# Side-chain substitutions in a minibinder against a YbhB/YbcL family protein

Target, a YbhB/YbcL family Raf kinase inhibitor-like protein from Enterobacteriaceae: MHTRYLMLFCALCGMPALADTPFRLSSPDFTDNAHLAPRFAGNAPDNPNCTGENHSPALNWYDAPANTRSFALLMHDPEGAKGLGVTHLVAYNIPASSSGFVANDLRDGKGYTGGTNTPGNQRWHGPCPPPGTSPHHYTFTLIASDLEPNLPAGLTREALMTRLKGHALGAAGLVGRFSQ

Starting binder, 67 residues: MSEEDRFAEEVARQLLEGAKSVDQIHARHQQFVARAVVAGLLTPELYERLLEVLQRAIREQRRREAR

The two are predicted to dock like this:
């Protein structure tokens, strides 16, 4: 019986467009799919592709689902590491009362518990794409959940997603592009 | 071809259907992730599969744009 697979297909392909949900994520620093300013690029000293100041952008979100107890936020570049993908931010335990981050909160670890990103950091790691390539897409995914904001620090993206199974109430997305 | 492969092909087709840019592919992928969350179907395996599908769709769209 392929009932699970049919349910996935119907749910993912036949549901009303989720662009119509009120839960949404935005930034005062860039519009969705816009090119990020150079200051947002990473500054890791051991990576010559990191040419920026590692500033983190401000984020705002609106109309979170009812019963939200916490949020999680991921930033992921699926084109990074020659297509293997690079996770730049794993943030969770964001309180239900929160509606955003101000500039540099994500860099400074303010208002969230840090999980382990691909470079091995527990905070914002700005874009560091190889020069001369097409822009990479840095995809922010904000997940509202009914979990209490008490998950342990240091979870990888995969481990965080495992903890969210059965608890996610809604998601919102935002994309920044970057090239150099 | 497995059922997971058929699903992945259909999602890839929907990401690419009438797409005018790689930017649009990314926006559509975000919608699929959000739909999976709302439906209570998001697992780490599905999240990773949707990322793999995205990477494939990006490559295909870039080939289309290079023509």
């Amino acid at each position: 019986m392929h009932t699970r697979y049919l349910m996935l297909f119907c749910a993912l392909c036949g549901m009303p467009a989720l662009a119509d949900t009120p839960f949404r994520l935005s930034s005062p620093d860039f519009t969705d799919n816009a090119h990020l300013a150079p200051r947002f690029a990473g500054n890791a000293p051991d990576n010559p592709n990191c040419t920026g100041e590692n500033h983190s952008p401000a984020l705002n979100w609106y109309d979170a689902p009812a019963n939200t107890r916490s949020f999680a936020l991921l930033m992921h570049d699926p084109e990074g590491a020659k297509g293997l993908g690079v996770t730049h931010l794993v943030a969770y335990n964001i309180p239900a009362s929160s509606s955003g981050f101000v500039a540099n909160d994500l860099r400074d670890g303010k208002g969230y518990t840090g999980g382990t990103n691909t470079p091995g950091n527990q905070r914002w790691h700005g874009p560091c794409p190889p020069p001369g390539t097409s822009p990479h897409h840095y995809t922010f995914t904000l997940i509202a959940s009914d979990l209490e904001p008490n998950l342990p620090a240091g979870l990888t993206r995969e481990a965080l997603m495992t903890r969210l199974k059965g608890h996610a109430l809604g998601a919102a997305g935002l994309v920044g592009r970057f090239s150099q | 071809m497995s059922e997971e492969d058929r699903f992945a092909e259909e999602v890839a087709r929907q990401l690419l259907e009438g797409a005018k840019s790689v930017d649009q592919i990314h926006a559509r992928h975000q919608q699929f992730v959000a739909r999976a969350v709302v439906a209570g179907l998001l697992t780490p395996e599905l999240y990773e599969r949707l990322l793999e599908v995205l990477q494939r769709a990006i490559r295909e769209q870039r080939r289309r744009e290079a023509r």

The binder began with its first helix against the target's hydrophobic N-terminal segment. Its second helix reached that segment too, and crossed the target strands bearing His137, Thr139 and Gly170 to Gly173. Its third ran from the target helix carrying Arg157 and Met161 to the loop containing Pro78 and Glu79.

All structures and outcomes here came from a structural model and are plausible predictions, untested by experiment. Each design was built from, and compared with, the best one so far, called the reference.

## Design 1: Phe32Trp and Val37Arg

Phe32Trp with Val37Arg was computed to be strongly unfavorable. In the binder's second helix, Phe32 had touched target Leu12, while Val37 lay against target Ala168, Gly170 and Ala171. The variant could not be placed reliably. Such small target residues form a close-fitting surface that may have left no room for arginine, although the larger tryptophan could also have contributed.

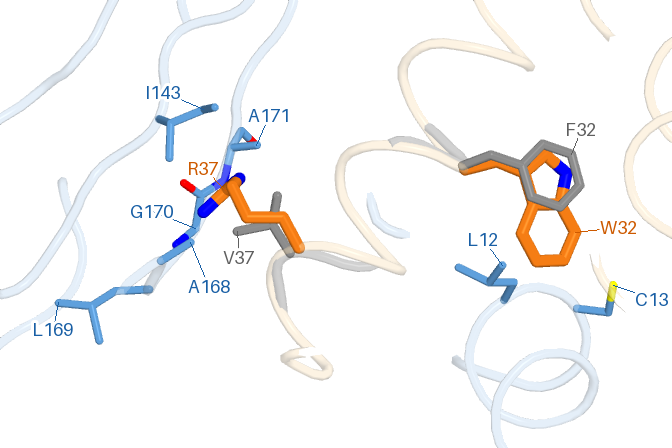
Val37Arg and Phe32Trp overlaid on the earlier pose near target Leu12, Gly170 and Ala171, with old side chains gray, new ones orange and target residues blue. Here and below, any dashes link polar atoms that lie close in one sampled model; the text counts only contacts that most of the models share.

## Design 2: Gln31Asn, Val37Arg and Pro44Lys

The combination of Gln31Asn, Val37Arg and Pro44Lys was computed to be unfavorable, and it gave no dependable pose. Binder Gln31 had made no steady contact, whereas Pro44, in the third helix, had rested on target Met161 and Thr162. A second setback involving Arg37 strengthened the suspicion of crowding, but replacing the compact proline with a long, charged lysine was another possible cause.

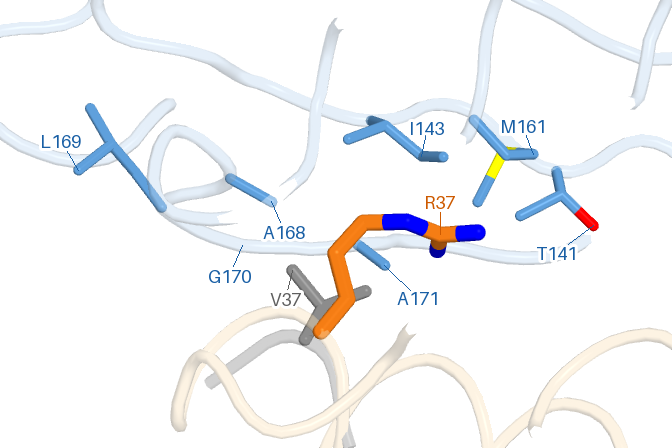
Val37Arg overlaid on the earlier pose beside target Ala168, Gly170 and Ala171.

## Design 3: Glu10Pro, Tyr47Phe and Arg62Asp

Together, Glu10Pro, Tyr47Phe and Arg62Asp were computed to be neutral, and the reference was retained. Binder Pro10 still touched target Phe9. Phe47 preserved tyrosine's packing against target Leu74, Arg157 and Met161, suggesting that the ring mattered more than the hydroxyl. Asp62 lost the salt bridge to target Glu79, which appeared dispensable in this combination.

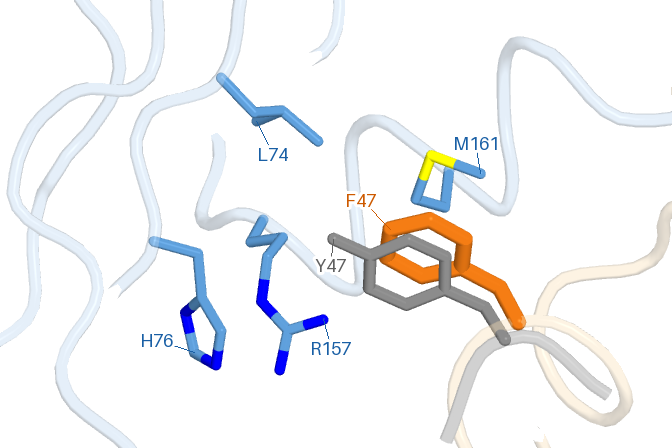
Tyr47Phe among target Leu74, His76, Arg157 and Met161.

## Design 4: Ala8Trp, Leu54Phe and Arg62Gly

Introducing Ala8Trp, Leu54Phe and Arg62Gly was computed to be unfavorable, with the binder's placement uncertain. Ala8 had no regular target partner, Leu54 had packed on target Pro78, and Arg62 had paired with target Glu79. Because design 3 tolerated losing that pair, likelier explanations were the added aromatic bulk or glycine's tendency to loosen a helix.

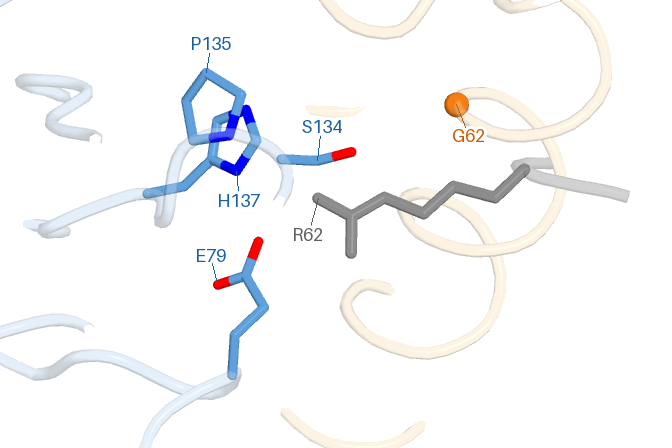
Arg62Gly near target Glu79, Ser134, Pro135 and His137.

## Design 5: Phe32Asp and Leu46Gln

Phe32Asp and Leu46Gln were jointly computed to be unfavorable. Binder Phe32 had leaned on target Leu12, and Leu46 had grazed target Leu8 and Leu12. No reliable pose emerged. Polar groups are poor partners for leucine, so the substitutions may have weakened this hydrophobic patch or the binder's own packing.

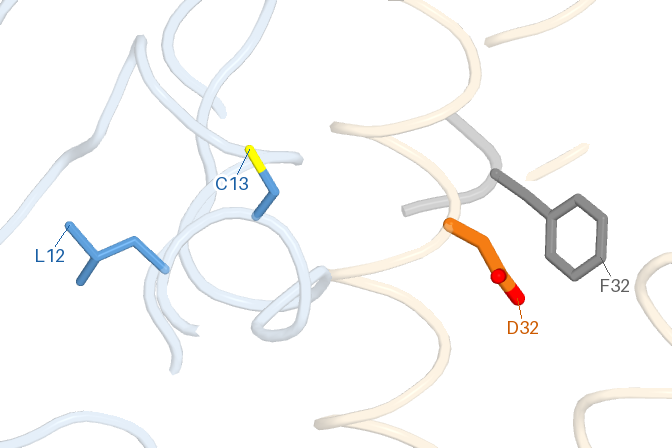
Phe32Asp beside target Leu12 and Cys13.

## Design 6: His26Arg and Gln30Arg

The pair His26Arg and Gln30Arg was computed to be unfavorable. In the second helix, His26 had packed against target Pro78 and His137, hydrogen bonding to the latter, while Gln30 lay on target Thr139 and Gly173. The variant's position was unresolved. Long, charged side chains may have been difficult to accommodate so close to the target's strands.

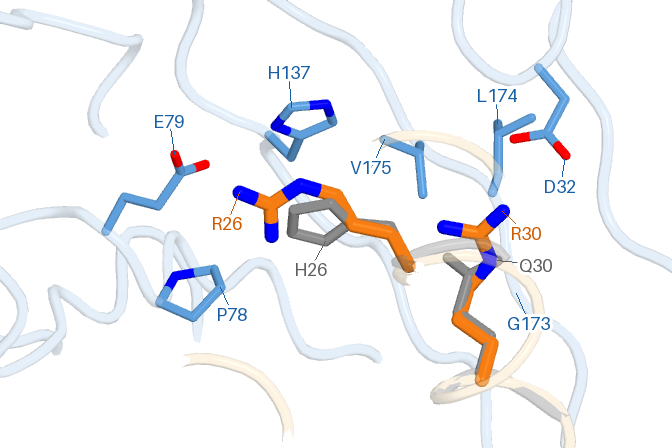
His26Arg and Gln30Arg overlaid on the earlier pose near target Pro78, His137 and Gly173.

## Design 7: Val38Met and Thr43Gln

Val38Met with Thr43Gln was computed to make essentially no difference. Binder position 38 exchanged its contact with target Leu18 for contacts with Ala19 and Thr21. In the binder's loop, Gln43 formed a hydrogen bond to target Lys165, which threonine had only brushed. The new contacts brought no net benefit, and neither substitution was kept.

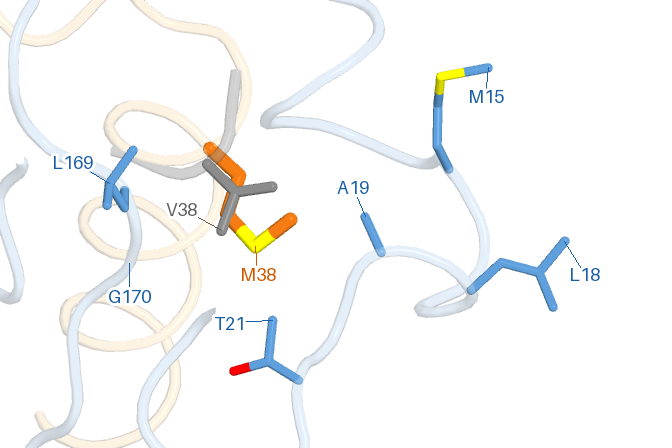
Val38Met near target Leu18, Ala19 and Thr21.

## Design 8: Pro44Gln and Glu48Lys

Combining Pro44Gln and Glu48Lys was computed to be unfavorable and left no trustworthy pose. Binder Glu48 had formed a salt bridge with target Arg157, despite lying near target Glu158. Lysine would replace that attraction to arginine with repulsion. Losing Pro44's fit against target Met161 and Thr162 may also have mattered, as in design 2.

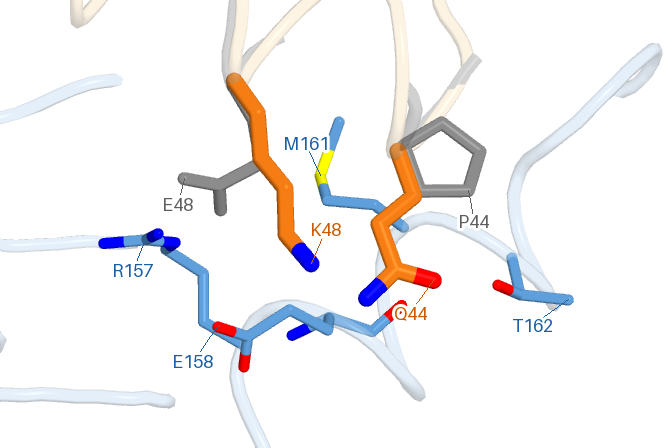
Pro44Gln and Glu48Lys overlaid on the earlier pose beside target Arg157, Glu158, Met161 and Thr162.

## Design 9: Val22Ala and Ala39Lys

The effect of Val22Ala and Ala39Lys was computed to be neutral, so the starting binder remained the reference. Shortening residue 22 reduced its packing on target His137 to a glancing contact. Lys39 skimmed target Met7 and Leu8, where alanine had skimmed target Ala11. Both positions seemed peripheral to the interface.

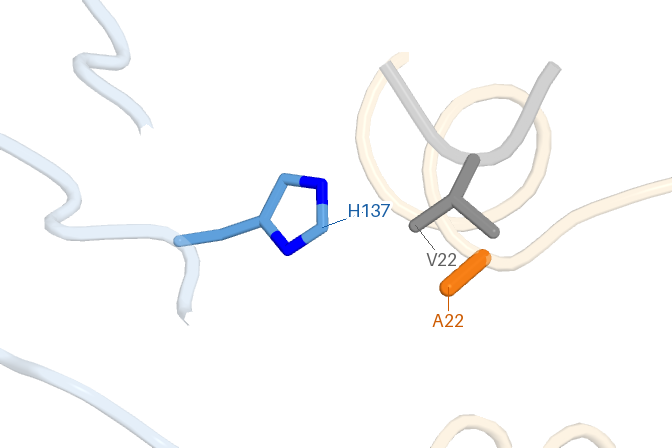
Val22Ala next to target His137.

## Design 10: Phe7Ile and Val37Ala

Phe7Ile together with Val37Ala was computed to be favorable, and this design became the reference. In the first helix, Ile7 retained target Tyr5 and Leu8 but gave up Phe9 and Leu12. Ala37 stayed on target Gly170 and Ala171 while releasing Ala168. Binder Glu10 also gained packing on target Cys13, and Gln14 a hydrogen bond to its backbone. A smaller residue 37 may have allowed a closer fit, consistent with the arginine results, but its contribution was not separated from that of Ile7.

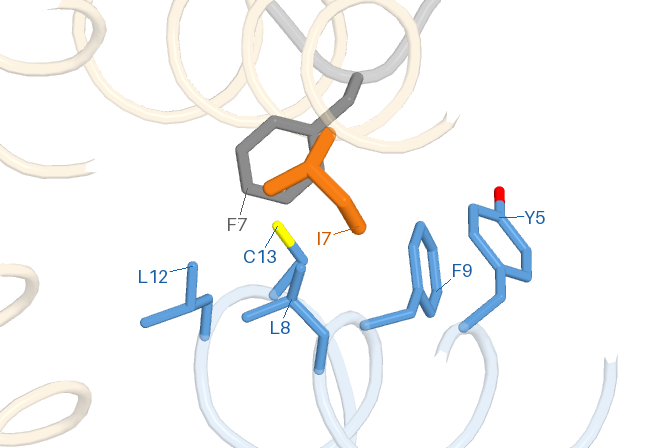
Phe7Ile among target Tyr5, Leu8, Phe9 and Leu12.

## Design 11: Val38Glu and Glu48Arg

Val38Glu and Glu48Arg were computed to be highly unfavorable, with no credible placement. In the reference, binder Val38 touched target Thr21 and Glu48 paired with target Arg157. As in design 8, a positive residue 48 probably opposed that arginine. Glu38 may have added the cost of partly burying a charge where uncharged methionine had been tolerated.

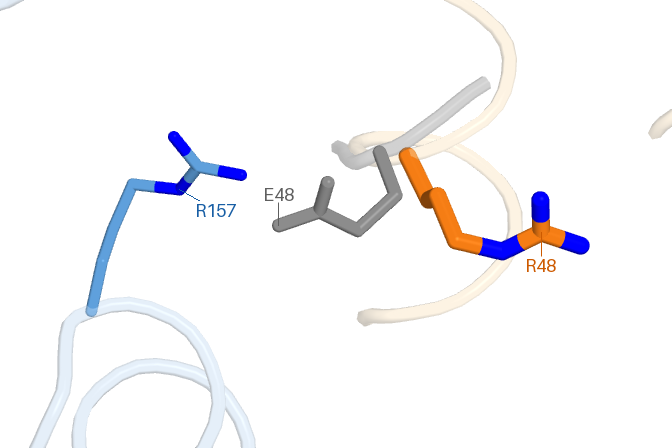
Glu48Arg overlaid on the earlier pose beside target Arg157.

## Design 12: Glu10Asp, Ala39Leu and Tyr47Val

The set Glu10Asp, Ala39Leu and Tyr47Val was also computed to be strongly unfavorable, and its pose was indeterminate. Binder Glu10 had touched target Phe9 and Cys13, Ala39 had grazed target Ala11, and Tyr47 had covered target Leu74 and Met161. Positions 10 and 39 had accepted other replacements, so suspicion fell mainly on Val47, which lacked the reach and broad face of tyrosine or phenylalanine.

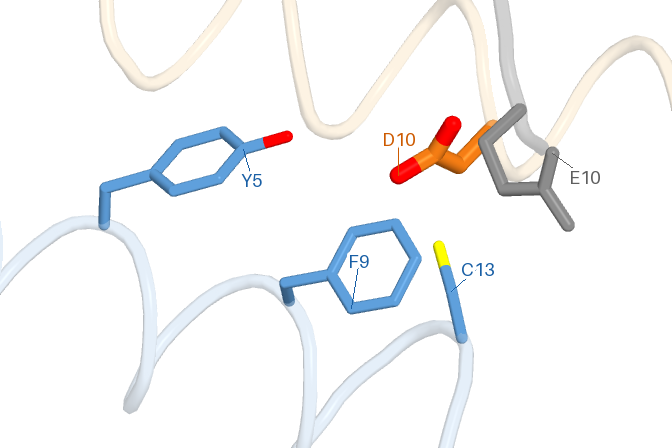
Glu10Asp overlaid on the earlier pose near target Tyr5, Phe9 and Cys13.

## Design 13: His26Phe and Val38Ala

His26Phe with Val38Ala was computed to be strongly favorable, making this the new reference. Phe26 kept the packing against target Pro78 and His137 without histidine's hydrogen bond, suggesting that a nonpolar ring suited this surface. Ala38 left target Thr21 and only lightly touched Leu169 and Gly170. Elsewhere, binder Gln30 shifted from target Thr139 to Val175, and Glu45 gained a salt bridge with target Lys165. Either substitution, or both, could have produced the gain.

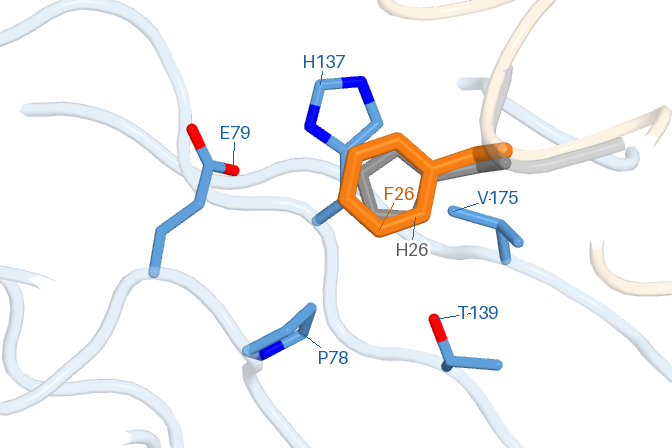
His26Phe among target Pro78, Glu79, His137, Thr139 and Val175.

## Design 14: Phe26Asn, Gln55Ile and Arg62Tyr

Taken together, Phe26Asn, Gln55Ile and Arg62Tyr were computed to be markedly unfavorable. The binder shifted, and Asn26 merely brushed target Asn33 and Val175, abandoning Pro78 and His137. Ile55 packed on target Pro78, Glu79 and His137 but could not reproduce glutamine's hydrogen bonds to the backbone of Pro78 and Gly83. Tyr62 lost arginine's links to target Glu79 and Ser134, and binder Asp23 lost its hydrogen bond to target His137. Removing both the ring and these polar anchors probably unseated this end of the interface.

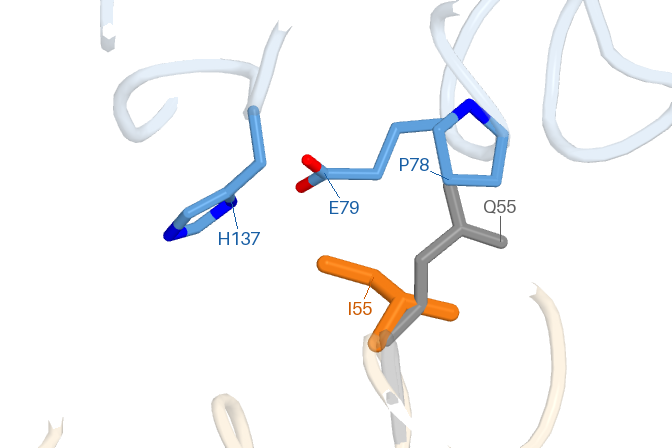
Gln55Ile near target Pro78, Glu79 and His137, with the old binder overlaid on the new pose.

## Design 15: Val11Ala, Gln55Arg and Ile58Val

Val11Ala, Gln55Arg and Ile58Val were computed to be favorable as a group and were carried forward. Binder Ala11 lost a marginal contact with target Cys13, and Val58 drew back from target Glu79. Arg55 retained packing on target Pro78 and a hydrogen bond to the Gly83 backbone, which isoleucine could not donate. Binder Phe26 and Gln30 both gained contact with target Thr139, and Asp23 gained a backbone hydrogen bond with target Asn33. The second helix may have settled better, although no single substitution could be credited.

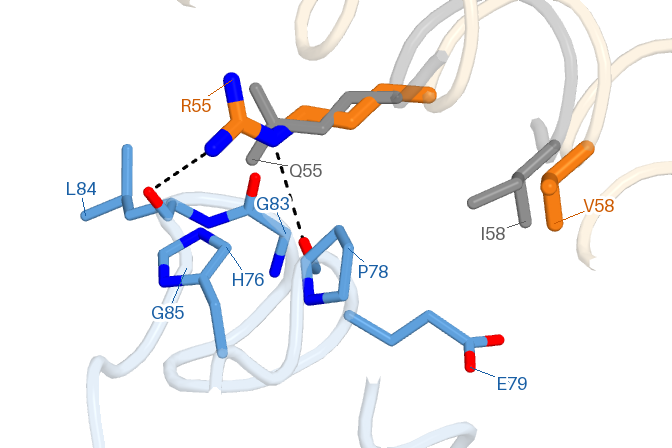
Gln55Arg and Ile58Val near target Pro78, Glu79 and Gly83.

## The final design

Design 15 was the best overall: MSEEDRIAEEAARQLLEGAKSVDQIFARHQQFVARAAAAGLLTPELYERLLEVLRRAVREQRRREAR

It combined Phe7Ile, Val11Ala, His26Phe, Val37Ala, Val38Ala, Gln55Arg and Ile58Val. Relative to the start it was computed to be strongly favorable, with a confidently predicted interface. In the final model, binder Gln30 hydrogen bonded to target Thr141 and the backbone of Phe140 and Leu174. Contacts with the target's N-terminal segment had changed: binder Ile7 and Glu10 met Met15, Phe32 met Leu18, and Arg35 paired with Asp20.

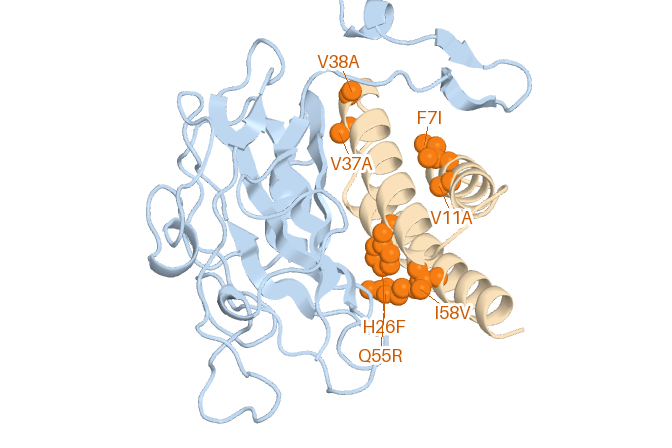
The final complex, with the target pale blue, the binder pale orange and side chains differing from the start as orange spheres.

## What this target wants from a binder

Because substitutions were always made in groups, the preferences at individual positions remained inferences. The predictions favored aromatic rings at binder position 26, against target Pro78 and His137, and position 47, against target Leu74 and Met161. They favored small residues at 37 and 38, near target Gly170, and a long hydrogen-bond donor at 55, reaching the target's Gly83 backbone.

The best models also retained binder Gln30 against the target's strands, Pro44 on target Met161, and Leu51 and Leu54 on target His76 and Pro78. Acidic binder residues at 23, 45 and 48 complemented target Arg177, Lys165 and Arg157, respectively.

The predictions argued against arginine at 37, positive charge at 48, an acid at 38, paired arginines at 26 and 30, replacing Phe32 or Pro44, and removing the ring at 26 or 47.